# Varying an antibody against Xanthomonas RecX

The starting design is a 236-residue antibody Fv with no reliably predicted position on its target, the Xanthomonas regulatory protein RecX. Nothing here has been made or tested; structures and outcomes alike are computed.

Target: MSDEETEVHRRQCEARYWLRQGYTDARSVALLQQLVAAKRGDQAAQDLRDEMREQWKSRRQWQKEQLL

Starting design: VH: EVQLVQSGAEVKKPGESLKISCKGSGYSSKGVLIGWVRQMPGKGLEWMGDILLQLSVITYSEKFKVQVTISADKSISTAYLQWSSLKASDTAMYYCARVTIGIGDQLLPGLDYWGQGTLVTVSS VL: DIVMTQTPLSLSVTPGQPASISCRSSQSLVDWDGNTYLHWYLQKPGQSPQLLIYKVSNRFSGVPDRFSGSGSGTDFTLKISRVEAEDVGVYYCSQSYVSPVTFGQGTKVEIK

Structure prediction before any mutation:
Amino acid sequence: MSDEETEVHRRQCEARYWLRQGYTDARSVALLQQLVAAKRGDQAAQDLRDEMREQWKSRRQWQKEQLL
Amino acid sequence: EVQLVQSGAEVKKPGESLKISCKGSGYSSKGVLIGWVRQMPGKGLEWMGDILLQLSVITYSEKFKVQVTISADKSISTAYLQWSSLKASDTAMYYCARVTIGIGDQLLPGLDYWGQGTLVTVSS
Amino acid sequence: DIVMTQTPLSLSVTPGQPASISCRSSQSLVDWDGNTYLHWYLQKPGQSPQLLIYKVSNRFSGVPDRFSGSGSGTDFTLKISRVEAEDVGVYYCSQSYVSPVTFGQGTKVEIK
């Protein structure tokens, strides 16, 4: 598994984690971004928000896979 | 049963400090924000800010962010609103209220439970 | 900031008659999760505000079914099918879509 594939998988899993915790609306995501920006910088916060948006769009697929 | 109990009414002079409290019970702090709402005498409701208890993330209304400090002690389920130097214009009723982070429509994203209010009077 | 505008600001209603309150937001309250973050509160005389309706049309626990909410995008309505004495107070709409959370000016409802 390439370093890029490992990093993509890690970002997807992190985004799914926060979505499962209920961070699904713009205001909740903004609270999370504030924390992530302070700890890991603005780019990491942006990347997480963008990934959460993408994982929300496809949530039906990975929610089913989680149950397997 | 969910309850938010606020500290008692305060009568203060300009320049004094003040810290009022909002103690929650009947819920876990996971996914909970405690917000503060000001109501000036005879006026409407103004959101001042909130704190996400789980992550200790604080959001302020721009109007209030240099005027007050929001904090919490999660170990006792208590949120605080604090002034370092009160002004007569701070005379108002202050409410705390709860918000839960929701997934879809299973949780309530509004201010679902409110404290009884803390009347703060700052007189010259 | 999202401006919330209520009309009317005051209502005087004969008991048993319907009442309707409008709320307009300065921008859409629809989030990327598909929910619309518009809520209604009632503050009875001398009391704390209480949640009536969340996310446009969902009645909060214990709220009578004579209260209903509707609307979409930027235009929202709270209806009371038959006003009772216990319904007097000030009604606020609010958005929680973006920070800062904002409220309408309030609509005072009185019994004639």

Binder residues are marked heavy or light and numbered sequentially along each chain. Each round mutates the best design so far, called the incumbent.

## Round 1

Q: Heavy K30L/G102A removes a CDR-H1 charge and adds a CDR-H3 methyl group, at positions whose partners are unknown. Does the binder become less sticky in the model?

A: Yes, it is predicted to be less sticky, so the start remains the incumbent. Neither design has a dependable pose from which to read a reason.

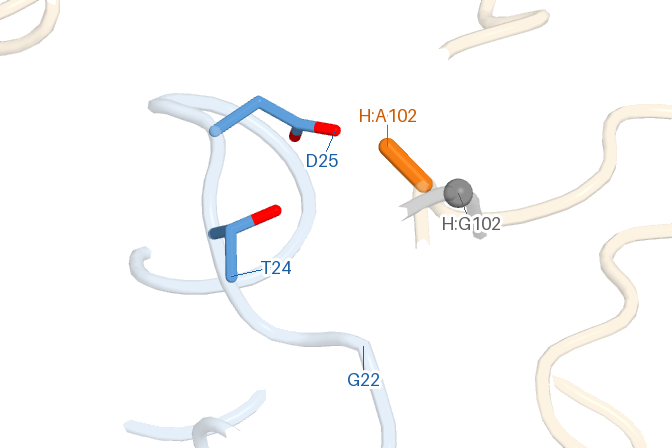
Heavy G102A near target G22, T24 and D25, with the old side chain gray, the new one orange and target residues blue. In every panel, a dashed line is a polar contact in that particular model; the text goes by what most predictions agree on, which may be fewer bonds.

## Round 2

Q: Heavy I101L/light W32I reshapes a CDR-H3 side chain and removes a CDR-L1 aromatic ring, neither with established contacts. Should the pair go forward?

A: No; it is predicted to undermine binding. The binder's placement stays uncertain, leaving the loss unexplained.

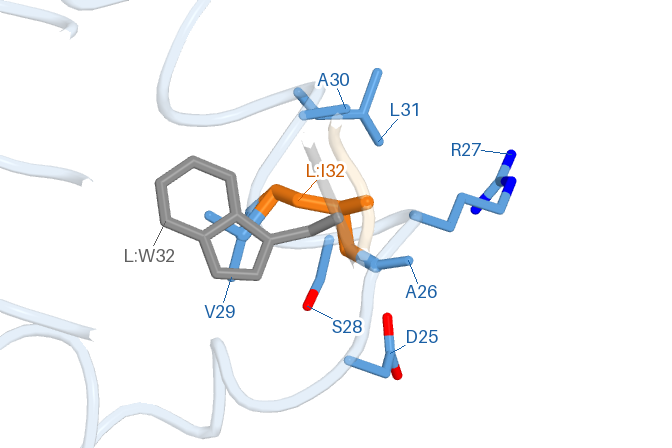
Light W32I beside target D25 through L31, with the old binder laid onto the new pose.

## Round 3

Q: Heavy Q54D replaces a CDR-H2 glutamine, its partners unknown, with a shorter, acidic residue. Is this predicted to be the better binder?

A: Yes, predicted far better, and it becomes the incumbent. The binder now takes a definite pose, yet heavy D54 has no lasting contact with the target, so direct contacts do not explain the gain.

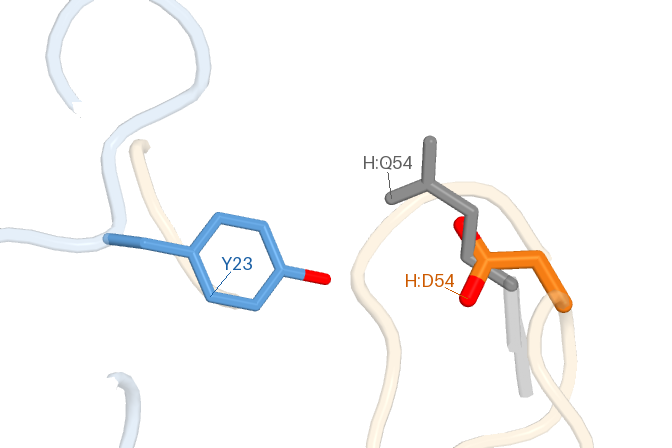
Heavy Q54D beside target Y23.

## Round 4

Q: Heavy G102 brushes target Q21 and G22, while light S96 in CDR-L3 grazes target R27. What does heavy G102T/light S96Y do to affinity?

A: It lowers predicted affinity sharply and is dropped. No reliable pose remains. Both replacements are bulkier, so crowding at either site is plausible.

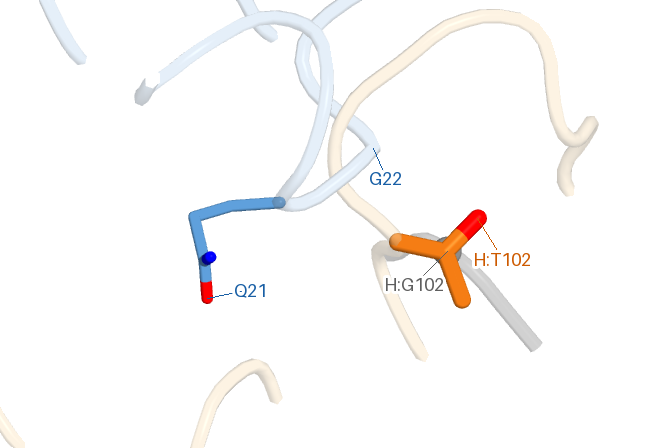
Heavy G102T near target Q21 and G22, with the variant laid onto the incumbent's pose.

## Round 5

Q: Heavy I101 rests against target G22 and Y23, and light V98 in CDR-L3 just reaches target R27. Does heavy I101E/light V98Q lose or gain affinity?

A: It loses a great deal of predicted affinity, along with its defined pose, and the incumbent stays. Both mutations make a hydrophobic side chain polar. Burying a charge at heavy 101 could be costly, though the pair does not isolate that effect.

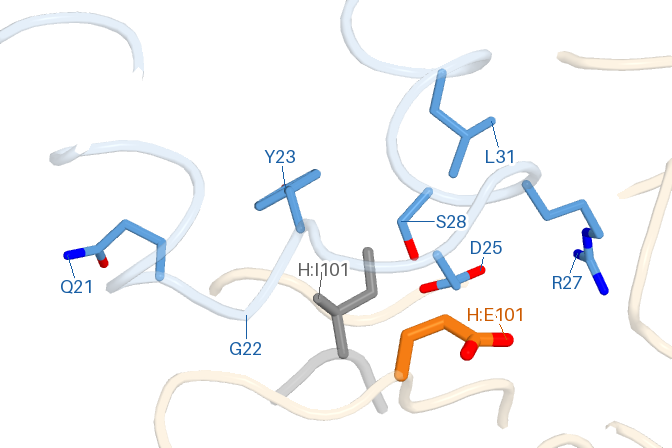
Heavy I101E near target G22, Y23 and S28, with the variant laid onto the incumbent's pose.

## Round 6

Q: In CDR-L1, light D31 lies against target A26 and the like-charged D25, hydrogen-bonding to the A26 backbone. Light Y37 also leans on target D25. Would light D31N/Y37G compromise the binder's hold?

A: Unlikely; the predicted hold is about the same, and the incumbent stays. Light N31 keeps the backbone bond without the repulsion, while light G37 has no steady partner. Light W32 shifts from target W56 to T24 and V29, and light D33 bonds to target T24. Charge relief may offset lost packing.

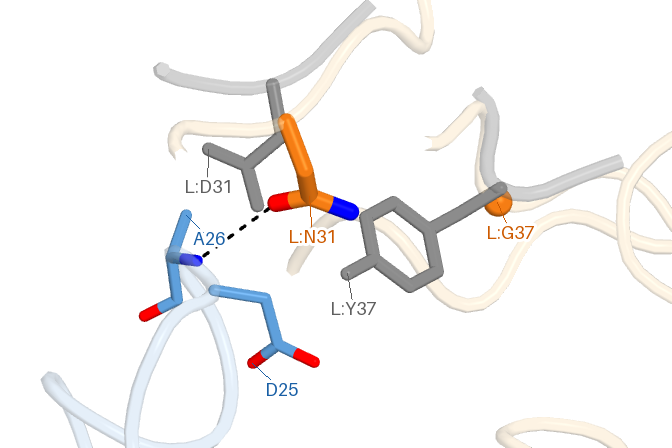
Light D31N/Y37G beside target D25 and A26.

## Round 7

Q: In CDR-H2, heavy D50 forms a salt bridge with target R27, and heavy T59 skims target L31 and Q34. With heavy D50E/T59S, does the binder become less sticky?

A: No, it is predicted to be stickier, and both mutations carry forward. Heavy E50 keeps the bridge and heavy S59 the same faint contacts. Light S96 gains a backbone hydrogen bond to target R27, while heavy L52 comes off target L31. Glutamate's longer reach may position the arginine better, although the serine could also contribute.

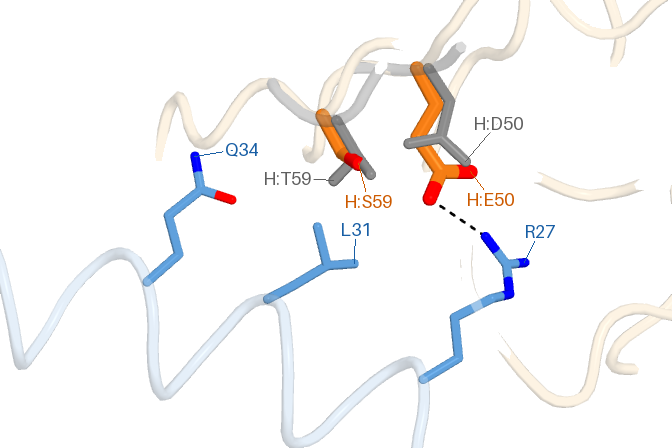
Heavy D50E/T59S with target R27, L31 and Q34.

## Round 8

Q: In the incumbent, heavy D54 grazes target Y23, and heavy L55 nestles against target W18 and L35. Should heavy D54N/L55V be adopted?

A: No; it is predicted to undermine binding severely, and the pose becomes uncertain. Either the lost charge or the shortened hydrophobic side chain could be responsible.

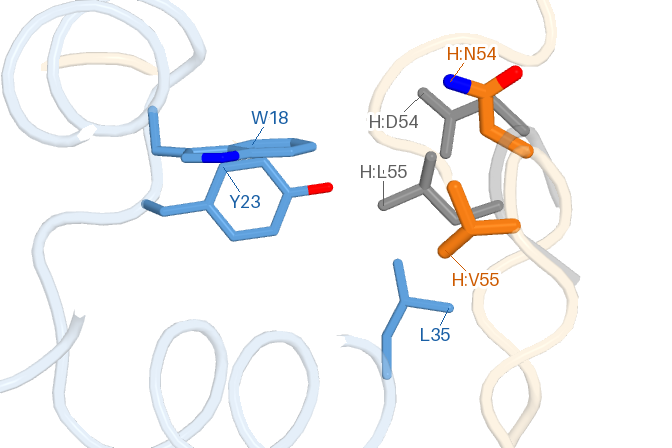
Heavy D54N/L55V with target W18, Y23 and L35.

## Round 9

Q: Heavy L55V alone shortens the side chain that meets target W18 and L35. Is this variant predicted to be the better binder?

A: No, predicted far worse, with no settled pose, so leucine stays. Valine probably cannot reach across these two hydrophobic helix residues. This mutation suffices to explain round 8, leaving the effect of heavy D54N unknown.

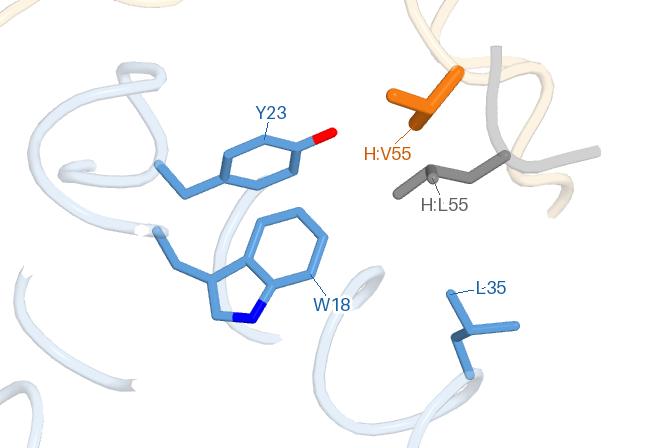
Heavy L55V with target W18, Y23 and L35.

## Round 10

Q: Heavy G102 lightly touches target G22, and light W32 lies against target R53 and W56. What does heavy G102S/light W32V do to affinity?

A: It lowers computed affinity steeply, and the incumbent stands. The variant cannot be placed reliably. CDR-H3 may need glycine's flexibility, or the branched valine may fit CDR-L1 poorly.

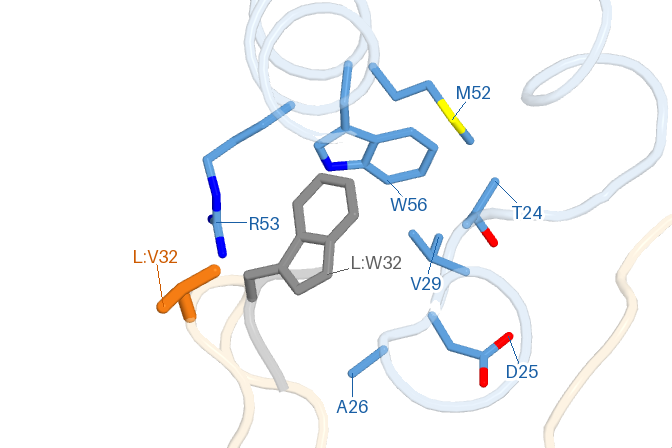
Light W32V near target T24, R53 and W56, with the variant laid onto the incumbent's pose.

## Round 11

Q: Heavy I101 sits against target G22, Y23 and S28, and light W32 against target R53 and W56. Does heavy I101L/light W32L lose or gain affinity?

A: It loses heavily in the prediction and is set aside, with no trustworthy pose. Both positions remain hydrophobic, which suggests that shape matters at one or both.

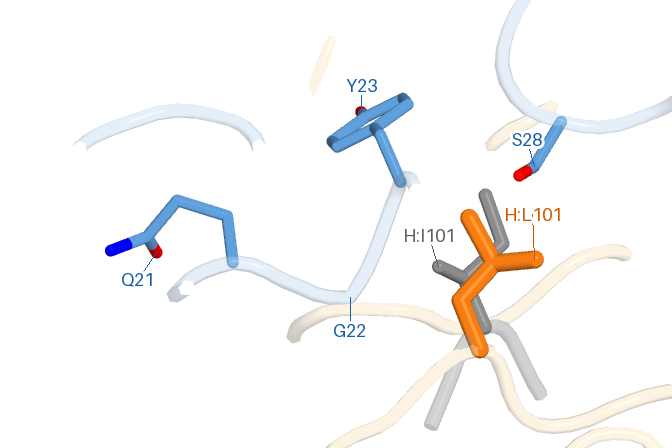
Heavy I101L with target Q21, G22, Y23 and S28.

## Round 12

Q: Heavy E50 pairs with target R27, and the backbone of heavy I58 hydrogen-bonds to target Q34. Would heavy E50Y/I58Q compromise the hold?

A: Yes, the modelled hold is far weaker, and the pair is dropped. The pose is no longer clear. Tyrosine is the likelier cause, since it cannot form the salt bridge, whereas a backbone bond can survive a change of side chain.

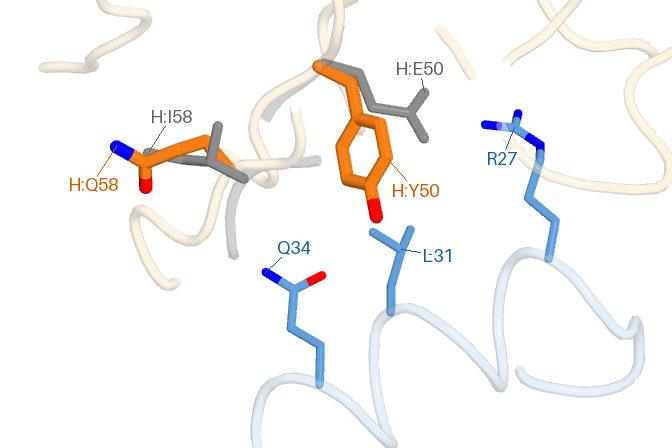
Heavy E50Y/I58Q near target R27, L31 and Q34, with the variant laid onto the incumbent's pose.

## Round 13

Q: Heavy L52 in CDR-H2 presses on target Y23, and heavy G102 brushes target G22. With heavy L52I/G102Y, does the binder become less sticky?

A: Yes, it is predicted to be much less sticky and lacks a firm pose, so the incumbent stays. Alanine, threonine, serine and tyrosine at heavy 102 all appear in losing variants. That suggests a need for glycine, though each comes with a second mutation.

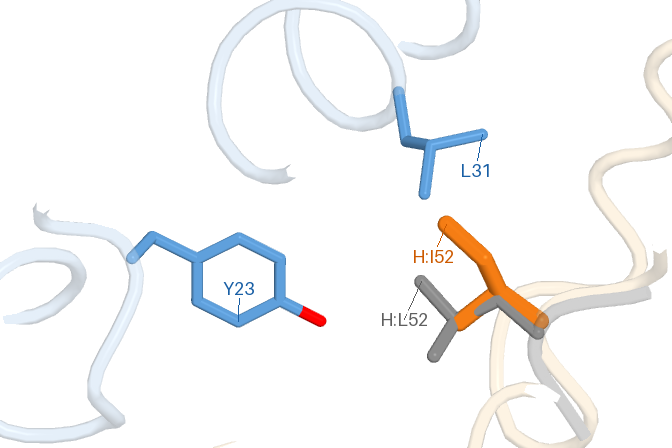
Heavy L52I near target Y23 and L31, with the variant laid onto the incumbent's pose.

## Round 14

Q: Heavy I58 bonds through its backbone to target Q34, and heavy P109 in CDR-H3 just reaches target R27. Should heavy I58Y/P109K go forward?

A: It is optional; predicted binding is about the same, and the incumbent is kept. Heavy Y58 preserves the backbone bond. Heavy K109 forms a salt bridge with target D25 and hydrogen bonds to target T24 and the G22 backbone. Other contacts appear nearby, while light Y97 leaves target A26. The cost of stripping water from polar groups may cancel the benefit of the new bonds.

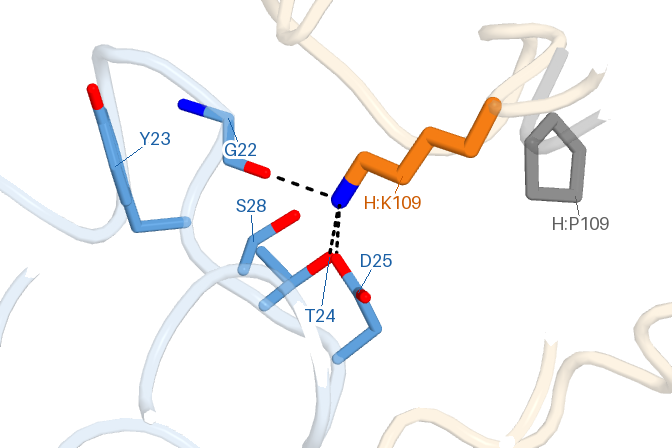
Heavy P109K with target G22, T24 and D25.

## Round 15

Q: In CDR-H3, heavy V99 grazes target R27, and heavy L107 has no consistent partner. Is heavy V99E/L107S predicted to be the better binder?

A: Yes, predicted better, and it becomes the incumbent. Heavy E99 forms a salt bridge with target R27, while heavy S107 only brushes target G22. Heavy L108 settles on target D25, light D33 bonds to target T24, and light W32 gains a backbone hydrogen bond with target W56. Heavy L33 eases off target L31. The added charge pairing is a plausible cause, but neither mutation is tried alone.

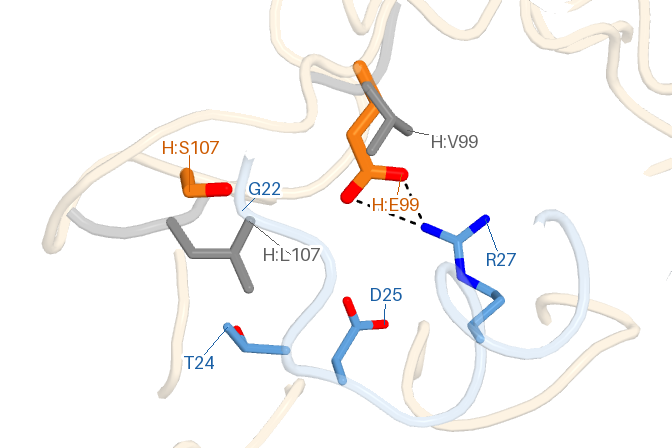
Heavy V99E/L107S with target G22, T24, D25 and R27.

## Round 16

Q: Light W32 now lies against target T24, R53 and W56, with a backbone bond to the last. What does light W32M do to affinity?

A: Nothing meaningful; predicted affinity holds steady, and tryptophan stays. Light M32 only skims target W56, light D31 loses its packing with target A26, and light D33 its bond to target T24. The ring thus seems dispensable here. The earlier losses involving this position may stem from the accompanying heavy mutations or from branched replacements.

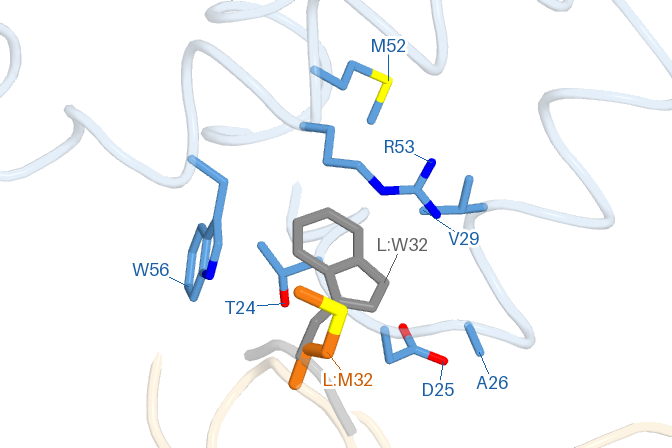
Light W32M with target T24, R53 and W56.

## Round 17

Q: Heavy S107 makes glancing contact with target G22. Does heavy S107T lose or gain affinity?

A: Neither, by prediction, so serine stays. Threonine touches target G22 just as lightly, and light D33 loses its bond to target T24. This peripheral position probably has room for the extra methyl group.

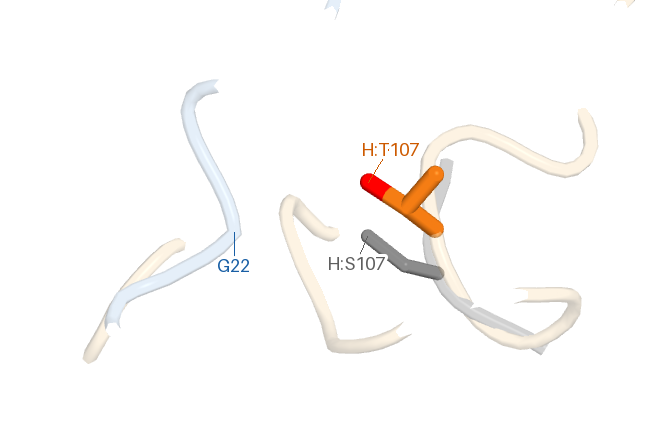
Heavy S107T beside target G22.

## Round 18

Q: Heavy L33 in CDR-H1 skims target R27 and L31, and heavy L52 rests on target Y23 and L31. Would heavy L33V/L52M compromise the hold?

A: Yes, the predicted hold weakens greatly, and the pair is dropped. Heavy M52 keeps the same partners, while heavy V33 still grazes target L31 but no longer R27. Such small contact changes do not explain so large a loss.

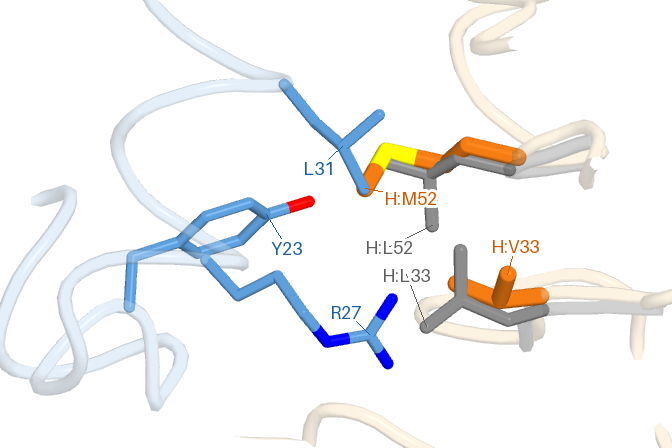
Heavy L33V/L52M with target Y23, R27 and L31.

## The best design and what the target favors

The best design is the round 15 variant, carrying heavy D50E/Q54D/T59S/V99E/L107S and an unchanged light chain. It is predicted to bind far better than the start, with moderate confidence in the modelled interface.

Final design: VH: EVQLVQSGAEVKKPGESLKISCKGSGYSSKGVLIGWVRQMPGKGLEWMGEILLDLSVISYSEKFKVQVTISADKSISTAYLQWSSLKASDTAMYYCARETIGIGDQSLPGLDYWGQGTLVTVSS VL: DIVMTQTPLSLSVTPGQPASISCRSSQSLVDWDGNTYLHWYLQKPGQSPQLLIYKVSNRFSGVPDRFSGSGSGTDFTLKISRVEAEDVGVYYCSQSYVSPVTFGQGTKVEIK

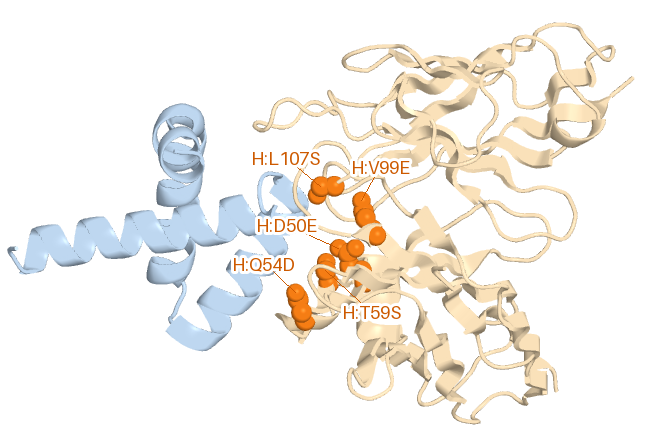
The final complex, with the target pale blue, the binder pale orange and side chains that differ from the start as orange spheres.

The predictions favor acidic side chains around target R27, with glutamates at heavy 50 and 99, supported by the light S96 backbone and packing from light V101. They also favor hydrophobic cover for target W18, Y23, L31 and L35, supplied by heavy L52, L55, V57 and I101. The cleanest evidence is for leucine over valine at heavy 55 and aspartate over glutamine at heavy 54, although that aspartate hardly meets the target.

Around this core, heavy K30 hydrogen-bonds to target Q21, the heavy I58 backbone bonds to target Q34, and CDR-L1 covers target T24 to A26 and W56. The model tolerates methionine at light 32 and threonine at heavy 107, and extra polar contacts do not necessarily help.

The predictions argue against shortening heavy L55. On the weaker evidence of paired mutations, they also discourage removing the acid at heavy 50, replacing heavy G102, or altering heavy L52 and I101, even to similar hydrophobic residues.